Q: What surface does the binder cover on this target, a PEP-CTERM sorting domain-containing protein from Microcystis?

Target: MLASSSSLFVLMGGINPVRAAVLIGNLPQTNDNSPATTRSTDVRAFSFTLPAGNNYSLDNAILRLSGYDATESLRIQIRDDNGGSNPGSTVLASFTSPVGQGAANFSYTFTPTSPFTFNAGTKYWLYFQPISGTVTWRGSNPPEALTGIATFTNNRVSNNSGATFANVTFVGSFQINATEIAGPVASTPEPGAIAALSLFGLGLLGVKGRRN

Starting minibinder, 65 residues: MIFSPDDKEDIAILEKIKKILSDRLNEMMENDDENDPEGAKIFETIFNIKTMVETEIERLEKRLQ

Backbone model:
Amino acid sequence: MLASSSSLFVLMGGINPVRAAVLIGNLPQTNDNSPATTRSTDVRAFSFTLPAGNNYSLDNAILRLSGYDATESLRIQIRDDNGGSNPGSTVLASFTSPVGQGAANFSYTFTPTSPFTFNAGTKYWLYFQPISGTVTWRGSNPPEALTGIATFTNNRVSNNSGATFANVTFVGSFQINATEIAGPVASTPEPGAIAALSLFGLGLLGVKGRRN
Amino acid sequence: MIFSPDDKEDIAILEKIKKILSDRLNEMMENDDENDPEGAKIFETIFNIKTMVETEIERLEKRLQ
Repeated sequence: MLASSSSLFVLMGGINPVRAAVLIGNLPQTNDNSPATTRSTDVRAFSFTLPAGNNYSLDNAILRLSGYDATESLRIQIRDDNGGSNPGSTVLASFTSPVGQGAANFSYTFTPTSPFTFNAGTKYWLYFQPISGTVTWRGSNPPEALTGIATFTNNRVSNNSGATFANVTFVGSFQINATEIAGPVASTPEPGAIAALSLFGLGLLGVKGRRN
Repeated sequence: MIFSPDDKEDIAILEKIKKILSDRLNEMMENDDENDPEGAKIFETIFNIKTMVETEIERLEKRLQ
């Protein structure tokens, strides 16, 4: 009974070695000496654009924060672009807020609530807003350069919960991690998968035509 | 020697300052010029001062509880 071993190999072929990459970020931080305190009526948002070529699967976002208490939560989102200099209204991905660790400077890992793919050549926004209370985003002083695959473009703050924005220069310490999605892998499906088979033909599919 | 025994009066003063700063920030956002790096520096300075004022109000409010 030949099992569907080929399905396993097709999956291996479609799963290139994991290439976790920094999509954009400035971690590890040199220090935490530049604070940017943010309240629930404030929004911090910045944009980045993927280069042409590959798509990337979102793994997580790491933010360096202080004053994030265990009773608080954060709205962290990936949003589309509004066609200008602001985040759009479409929430493309949301993150699970880790439990706040209190007053200390700490690196928090935010994991997406469902899978999300960054498309090549596309501009996206990281959108940061406390749901209640106050959280301080920590940055290095002097500022660290951003590295990674994507290009940083706009840096915006709202004093009115995202209704209007203005430019700022502060960039907190953060990193968005993502995994390159390789191009399609030629696959050679093997007939004979168990489930496969439907009796009537399972066949595999082109199997019907295999009646010699 | 000046003693300020009334945290409520200090909070009221800080609330007025916060309102002035917030009103200016909202005006600047309404008239945003994306190609004005000096305007961005000024906005960010005022924003940071506003958040310092808000933090001090919160600190004083907790002392009244």

A: Two binder helices and their connecting loop cover a patch of strands and loops, mainly target Arg156 to Phe170, along with Thr37, Arg39, Asp42 and Ser85. The structures and all effects on binding are a prediction model's presumably reasonable guesses, not measurements.

Q: What does E54R do?

A: Binder Glu54 forms a salt bridge with target Arg39, though it also lies near target Asp42. The candidate comes out far behind in the prediction, with no reliable placement. Arginine probably turns the attraction to Arg39 into repulsion.

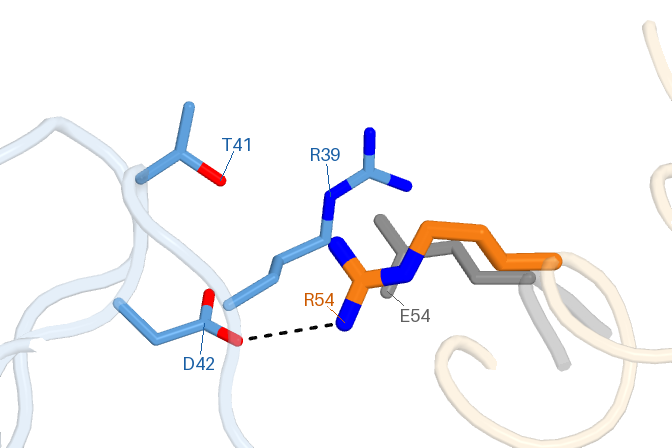
E54R beside target Arg39 and Asp42, with the old side chain gray, the new one orange and target residues blue. Throughout, dashed lines are the polar contacts of just the one model drawn; a bond that most other predictions lack is treated as absent in the text.

Q: And D32L/E34D/T55D?

A: Binder Asp32 pairs with target Arg156, Glu34 hydrogen-bonds to target Ser85 and Asn167, and Thr55 grazes target Thr37 and Arg39. Predicted affinity is much lower. Leu32 rests on target Ala166, while Asp34 and Asp55 pair with target Arg156 and Arg39. These bridges apparently cannot offset the losses, which include first-helix contacts with target Ser158 and Asn159.

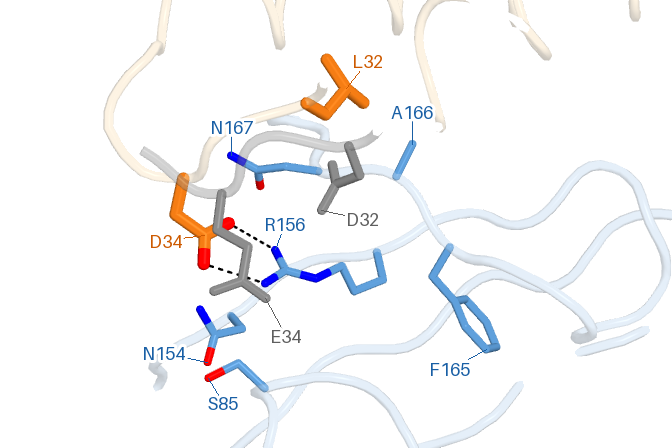
D32L and E34D near target Ser85, Arg156 and Ala166.

Q: What about E44Y?

A: Binder Glu44 lies against target Val168 and hydrogen-bonds to target Thr169 and the backbone there and at Phe170. The modelled interface deteriorates sharply, leaving no dependable pose. A bulky tyrosine probably cannot reproduce the carboxylate's hydrogen bonds.

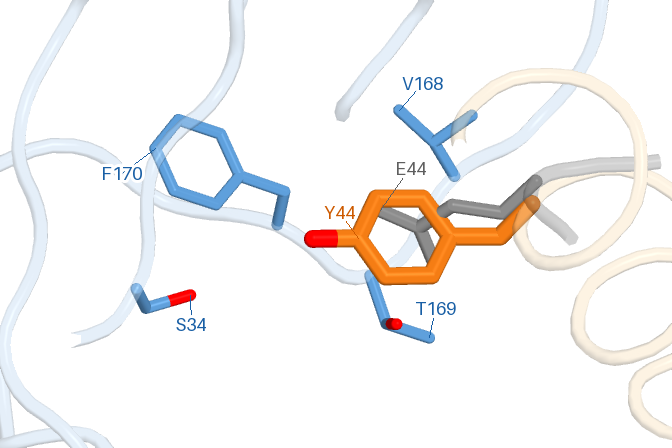
E44Y with target Val168, Thr169 and Phe170.

Q: How does A40Q/T51S/T55N fare?

A: Binder Ala40 touches target Asn167, Thr51 touches target Thr37, and Thr55 sits at the rim. The trio is predicted to weaken binding greatly. No convincing arrangement emerges, and no single substitution can be blamed.

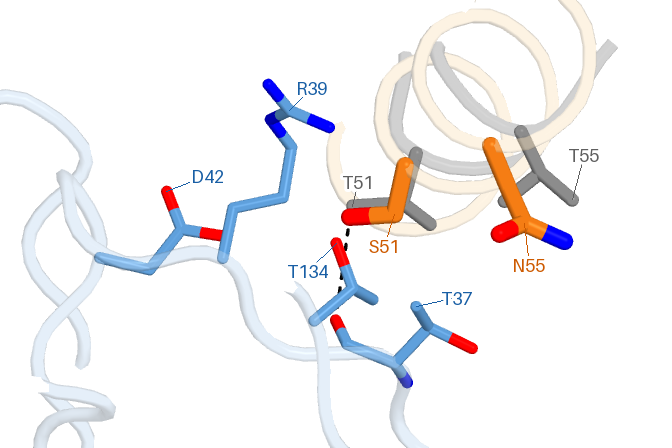
T51S and T55N near target Thr37 and Arg39.

Q: What happens with D32L/F43H/T55D?

A: Alongside Asp32's bridge to target Arg156 and the peripheral Thr55, this changes binder Phe43, which nestles against target Val157, Ala166 and Val168. Predicted affinity is far lower, and the binder's position becomes uncertain. Losing a charge pair and hydrophobic packing together may be responsible.

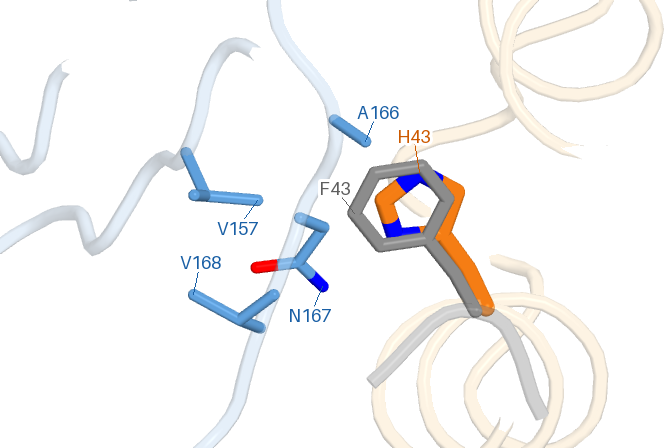
F43H among target Val157, Ala166 and Val168.

Q: And L25S/M29L/K50H?

A: All three original binder residues touch target Asn159. Met29 also meets target Ser158, Thr164 and Phe165, and Lys50 pairs with target Asp42. The candidate falls far behind in the prediction and finds no settled pose, perhaps because several contacts around Asn159 are disturbed at once.

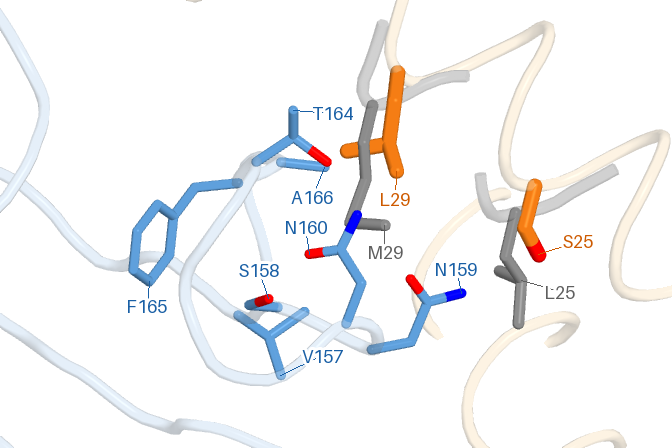
L25S and M29L around target Ser158, Asn159 and Thr164.

Q: What of S22Q/M29L/T55W?

A: Binder Ser22 hydrogen-bonds to target Asn159, Met29 lies along the same target loop, and Thr55 skims target Thr37 and Arg39. The modelled interface deteriorates badly, with no trustworthy placement. M29L is shared with the previous candidate, making branched leucine a suspect, though it is not isolated.

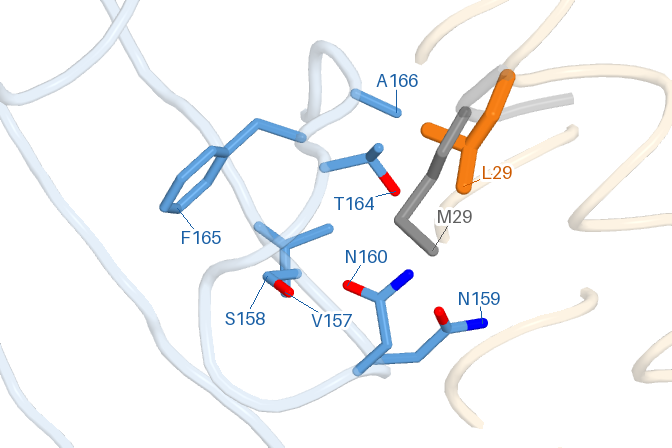
M29L beside target Asn159, Thr164 and Phe165.

Q: What does D32L do alone?

A: It removes the binder loop's salt bridge to target Arg156. That is predicted to weaken binding severely, and no clear pose remains. The charge pair seems to anchor the loop.

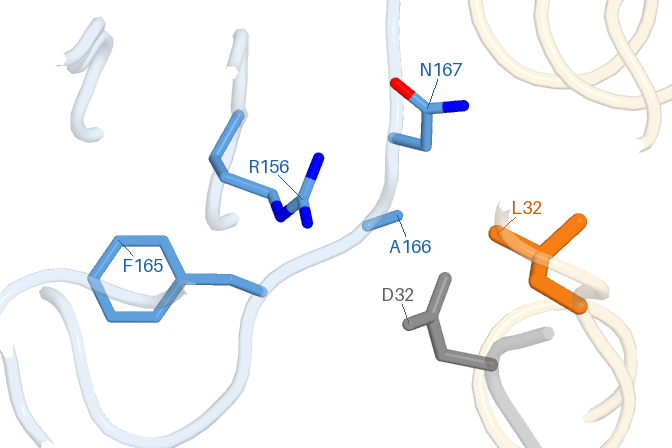
D32L near target Arg156 and Ala166.

Q: How about F43S/E44Q/E54D?

A: Binder Phe43 covers the hydrophobic patch around target Val157, Glu44 bonds to target Thr169 and Phe170, and Glu54 pairs with target Arg39. Predicted affinity is much lower. Gln44 keeps the backbone bonds and Asp54 the bridge, but Ser43 hardly reaches the target, and the first helix loses contacts with target Asn159. Removing the ring plausibly contributes.

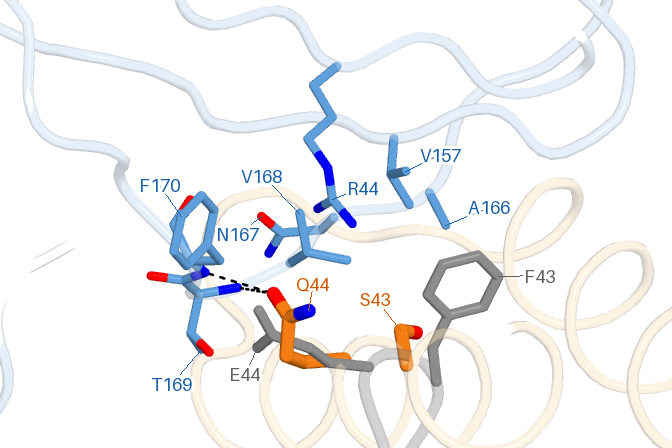
F43S and E44Q with target Val157, Val168 and Phe170.

Q: And F43H by itself?

A: It replaces the phenyl ring lying on target Val157, Ala166 and Val168. The candidate comes out behind in the prediction. His43 retains those contacts and hydrogen-bonds to target Asn159, but binder Ser22 and Asn26 lose their bonds to that residue, and Glu44 loses one to target Thr169. A polar ring may suit this patch less well.

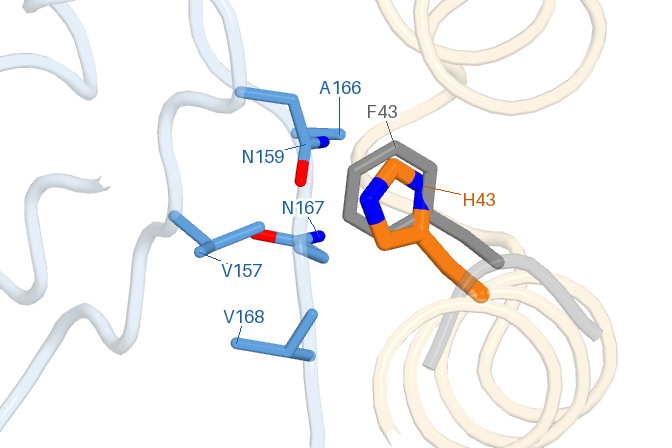
F43H beside target Val157, Asn159 and Val168.

Q: What does A40N do?

A: Binder Ala40, in the second helix, rests against target Asn167. The modelled interface improves, and A40N enters the working design. Asn40 touches the same residue, while binder Glu34 gains contact with target Arg156. An amide may suit this polar neighbour, but the contacts do not clearly explain the gain.

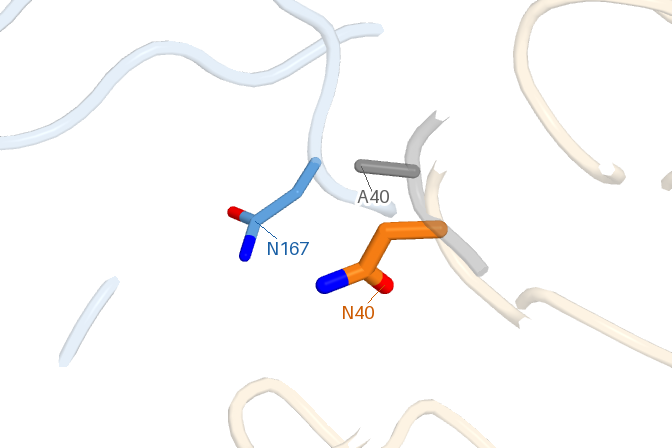
A40N next to target Asn167.

Q: From there, what about N40D/K50H/E58D?

A: Binder Asn40 touches target Asn167, Lys50 engages target Asp42 and Asn159, and Glu58 pairs with target Arg39. Predicted affinity is far lower than the working design's, with no reliable pose. Mostly neutral histidine and the shorter Asp58 could compromise both salt bridges.

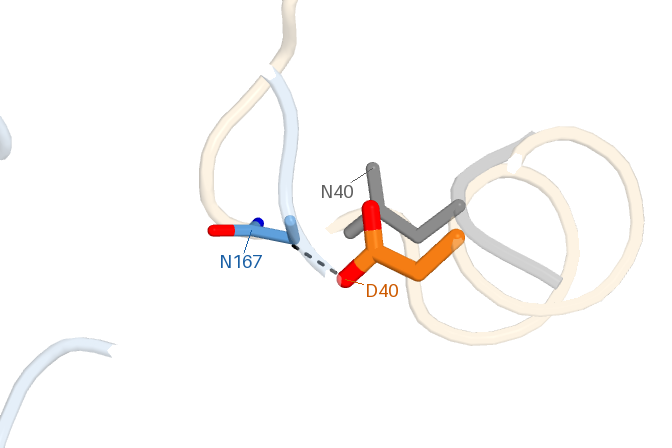
N40D next to target Asn167.

Q: And D32R/N40F/F47Y?

A: Binder Asp32 pairs with target Arg156, Asn40 meets target Asn167, and Phe47 lies across target Asp42, Val157 and Asn159. The set is predicted to weaken binding greatly, and placement is unresolved. Repulsion between arginines is a plausible cause, as is crowding by the larger aromatic groups.

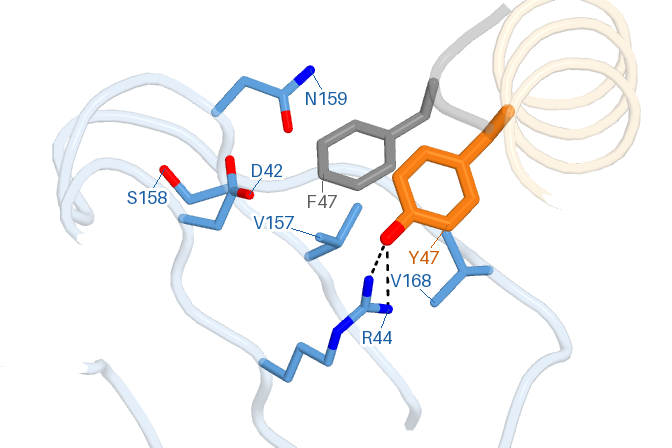
F47Y among target Asp42, Val157 and Asn159.

Q: How does F3S/M29Q/E56R fare?

A: Binder Phe3 and Glu56 make no lasting target contact, while Met29 lies against target Ser158, Asn159, Asn160, Thr164 and Phe165. The candidate comes out ahead in the prediction, so all three substitutions join A40N in the working design. Gln29 keeps most of the packing and adds hydrogen bonds to target Asn160 and Thr164 and the backbones of Asn159 and Thr164. Binder Ser22 and Asn26 also gain contacts with that loop. Glutamine, offering methionine's reach with a polar tip, may explain the gain, but its share is not isolated.

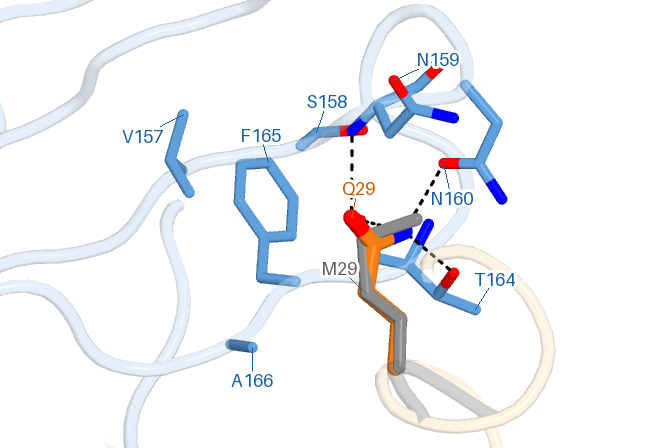
M29Q with target Asn159, Asn160 and Thr164.

Q: What happens with F43M?

A: Binder Phe43 still sits on target Val157, Ala166 and Val168. The modelled interface deteriorates markedly. Met43 touches the same three, but despite new contacts nearby, binder Ser22, Asn26 and Glu44 each lose an interaction. The ring's shape seems to matter beyond its hydrophobicity.

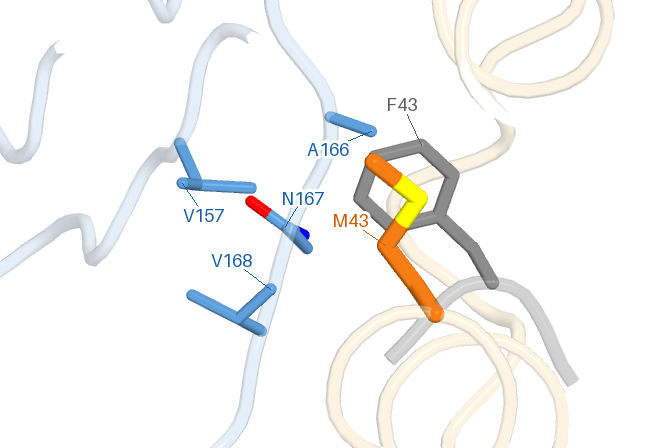
F43M among target Val157, Ala166 and Val168.

Q: What about E30H?

A: Binder Glu30, in the first helix, only brushes target Thr164. Predicted affinity is much lower. His30 has no persistent target contact, binder Asn26 loses touch with target Asn160, and Glu34 loses its bond to target Ser85. The contacts hardly explain so large an effect.

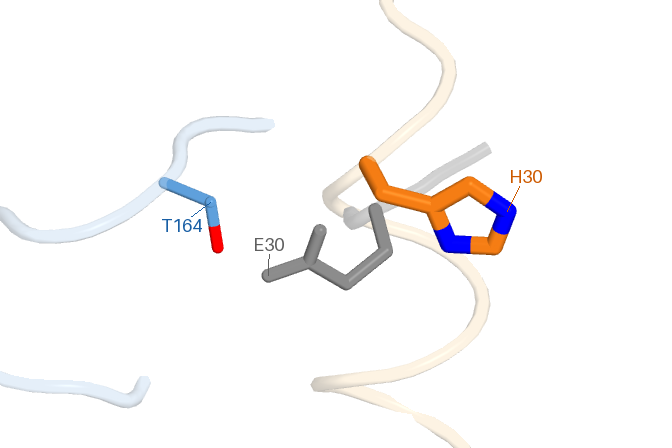
E30H near target Thr164.

Q: And D32L/E34D/E54D?

A: Binder Asp32 and Glu54 pair with target Arg156 and Arg39, and Glu34 bonds to target Ser85. This candidate lands far behind in the prediction. Leu32 meets target Ala166, Asp34 trades target Ser85 for Arg156, and Asp54 touches target Arg39 without a salt bridge. Again, a relocated bridge apparently fails to compensate.

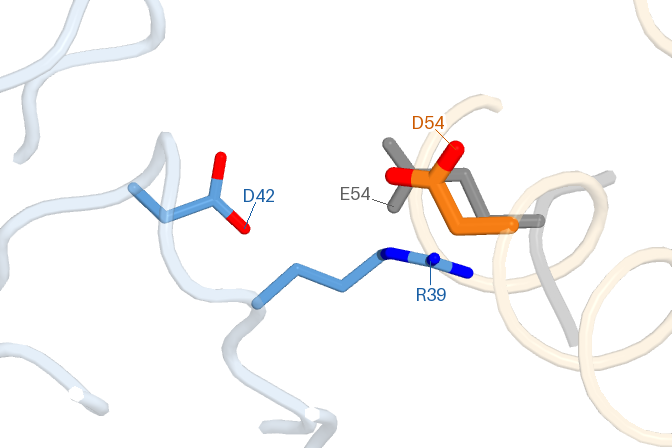
E54D beside target Arg39 and Asp42.

Q: Which design is best overall?

A: The working design carrying F3S/M29Q/A40N/E56R comes out far ahead of the start in the prediction, with a confidently modelled interface.

Its sequence: MISSPDDKEDIAILEKIKKILSDRLNEMQENDDENDPEGNKIFETIFNIKTMVETRIERLEKRLQ

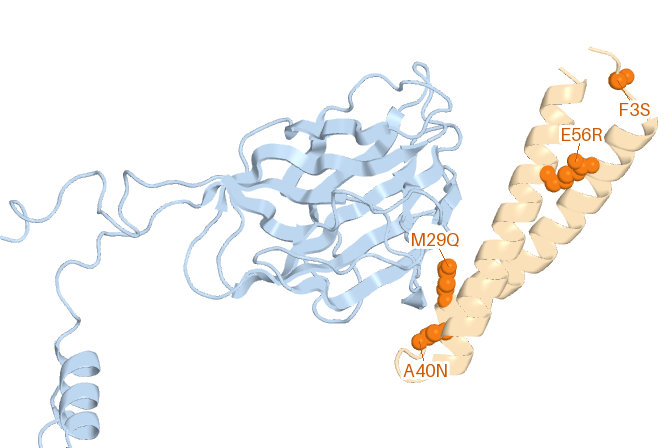
The final complex, with the target pale blue, the binder pale orange and side chains that differ from the start as orange spheres.

Q: What does this target want from a binder?

A: The predictions favor an aromatic centre surrounded by polar contacts. Binder Phe43, preferred over histidine or methionine, covers target Val157, Ala166 and Val168, with Phe47 alongside. Acidic binder side chains hold the edges: Asp32 at target Arg156, Glu44 at target Thr169 and Phe170, and Glu54 at target Arg39. Asn40 is favored over alanine, and Glu30 over histidine, for unclear reasons.

Combined substitutions give less direct support for binder Gln29 hydrogen-bonding along the target's Asn159 loop, Lys50 facing target Asp42, and Glu58 facing target Arg39. The predictions argue against removing or reversing the acidic anchors, replacing the ring at binder position 43, or accepting a new contact at the cost of the hydrogen bonds around target Asn159.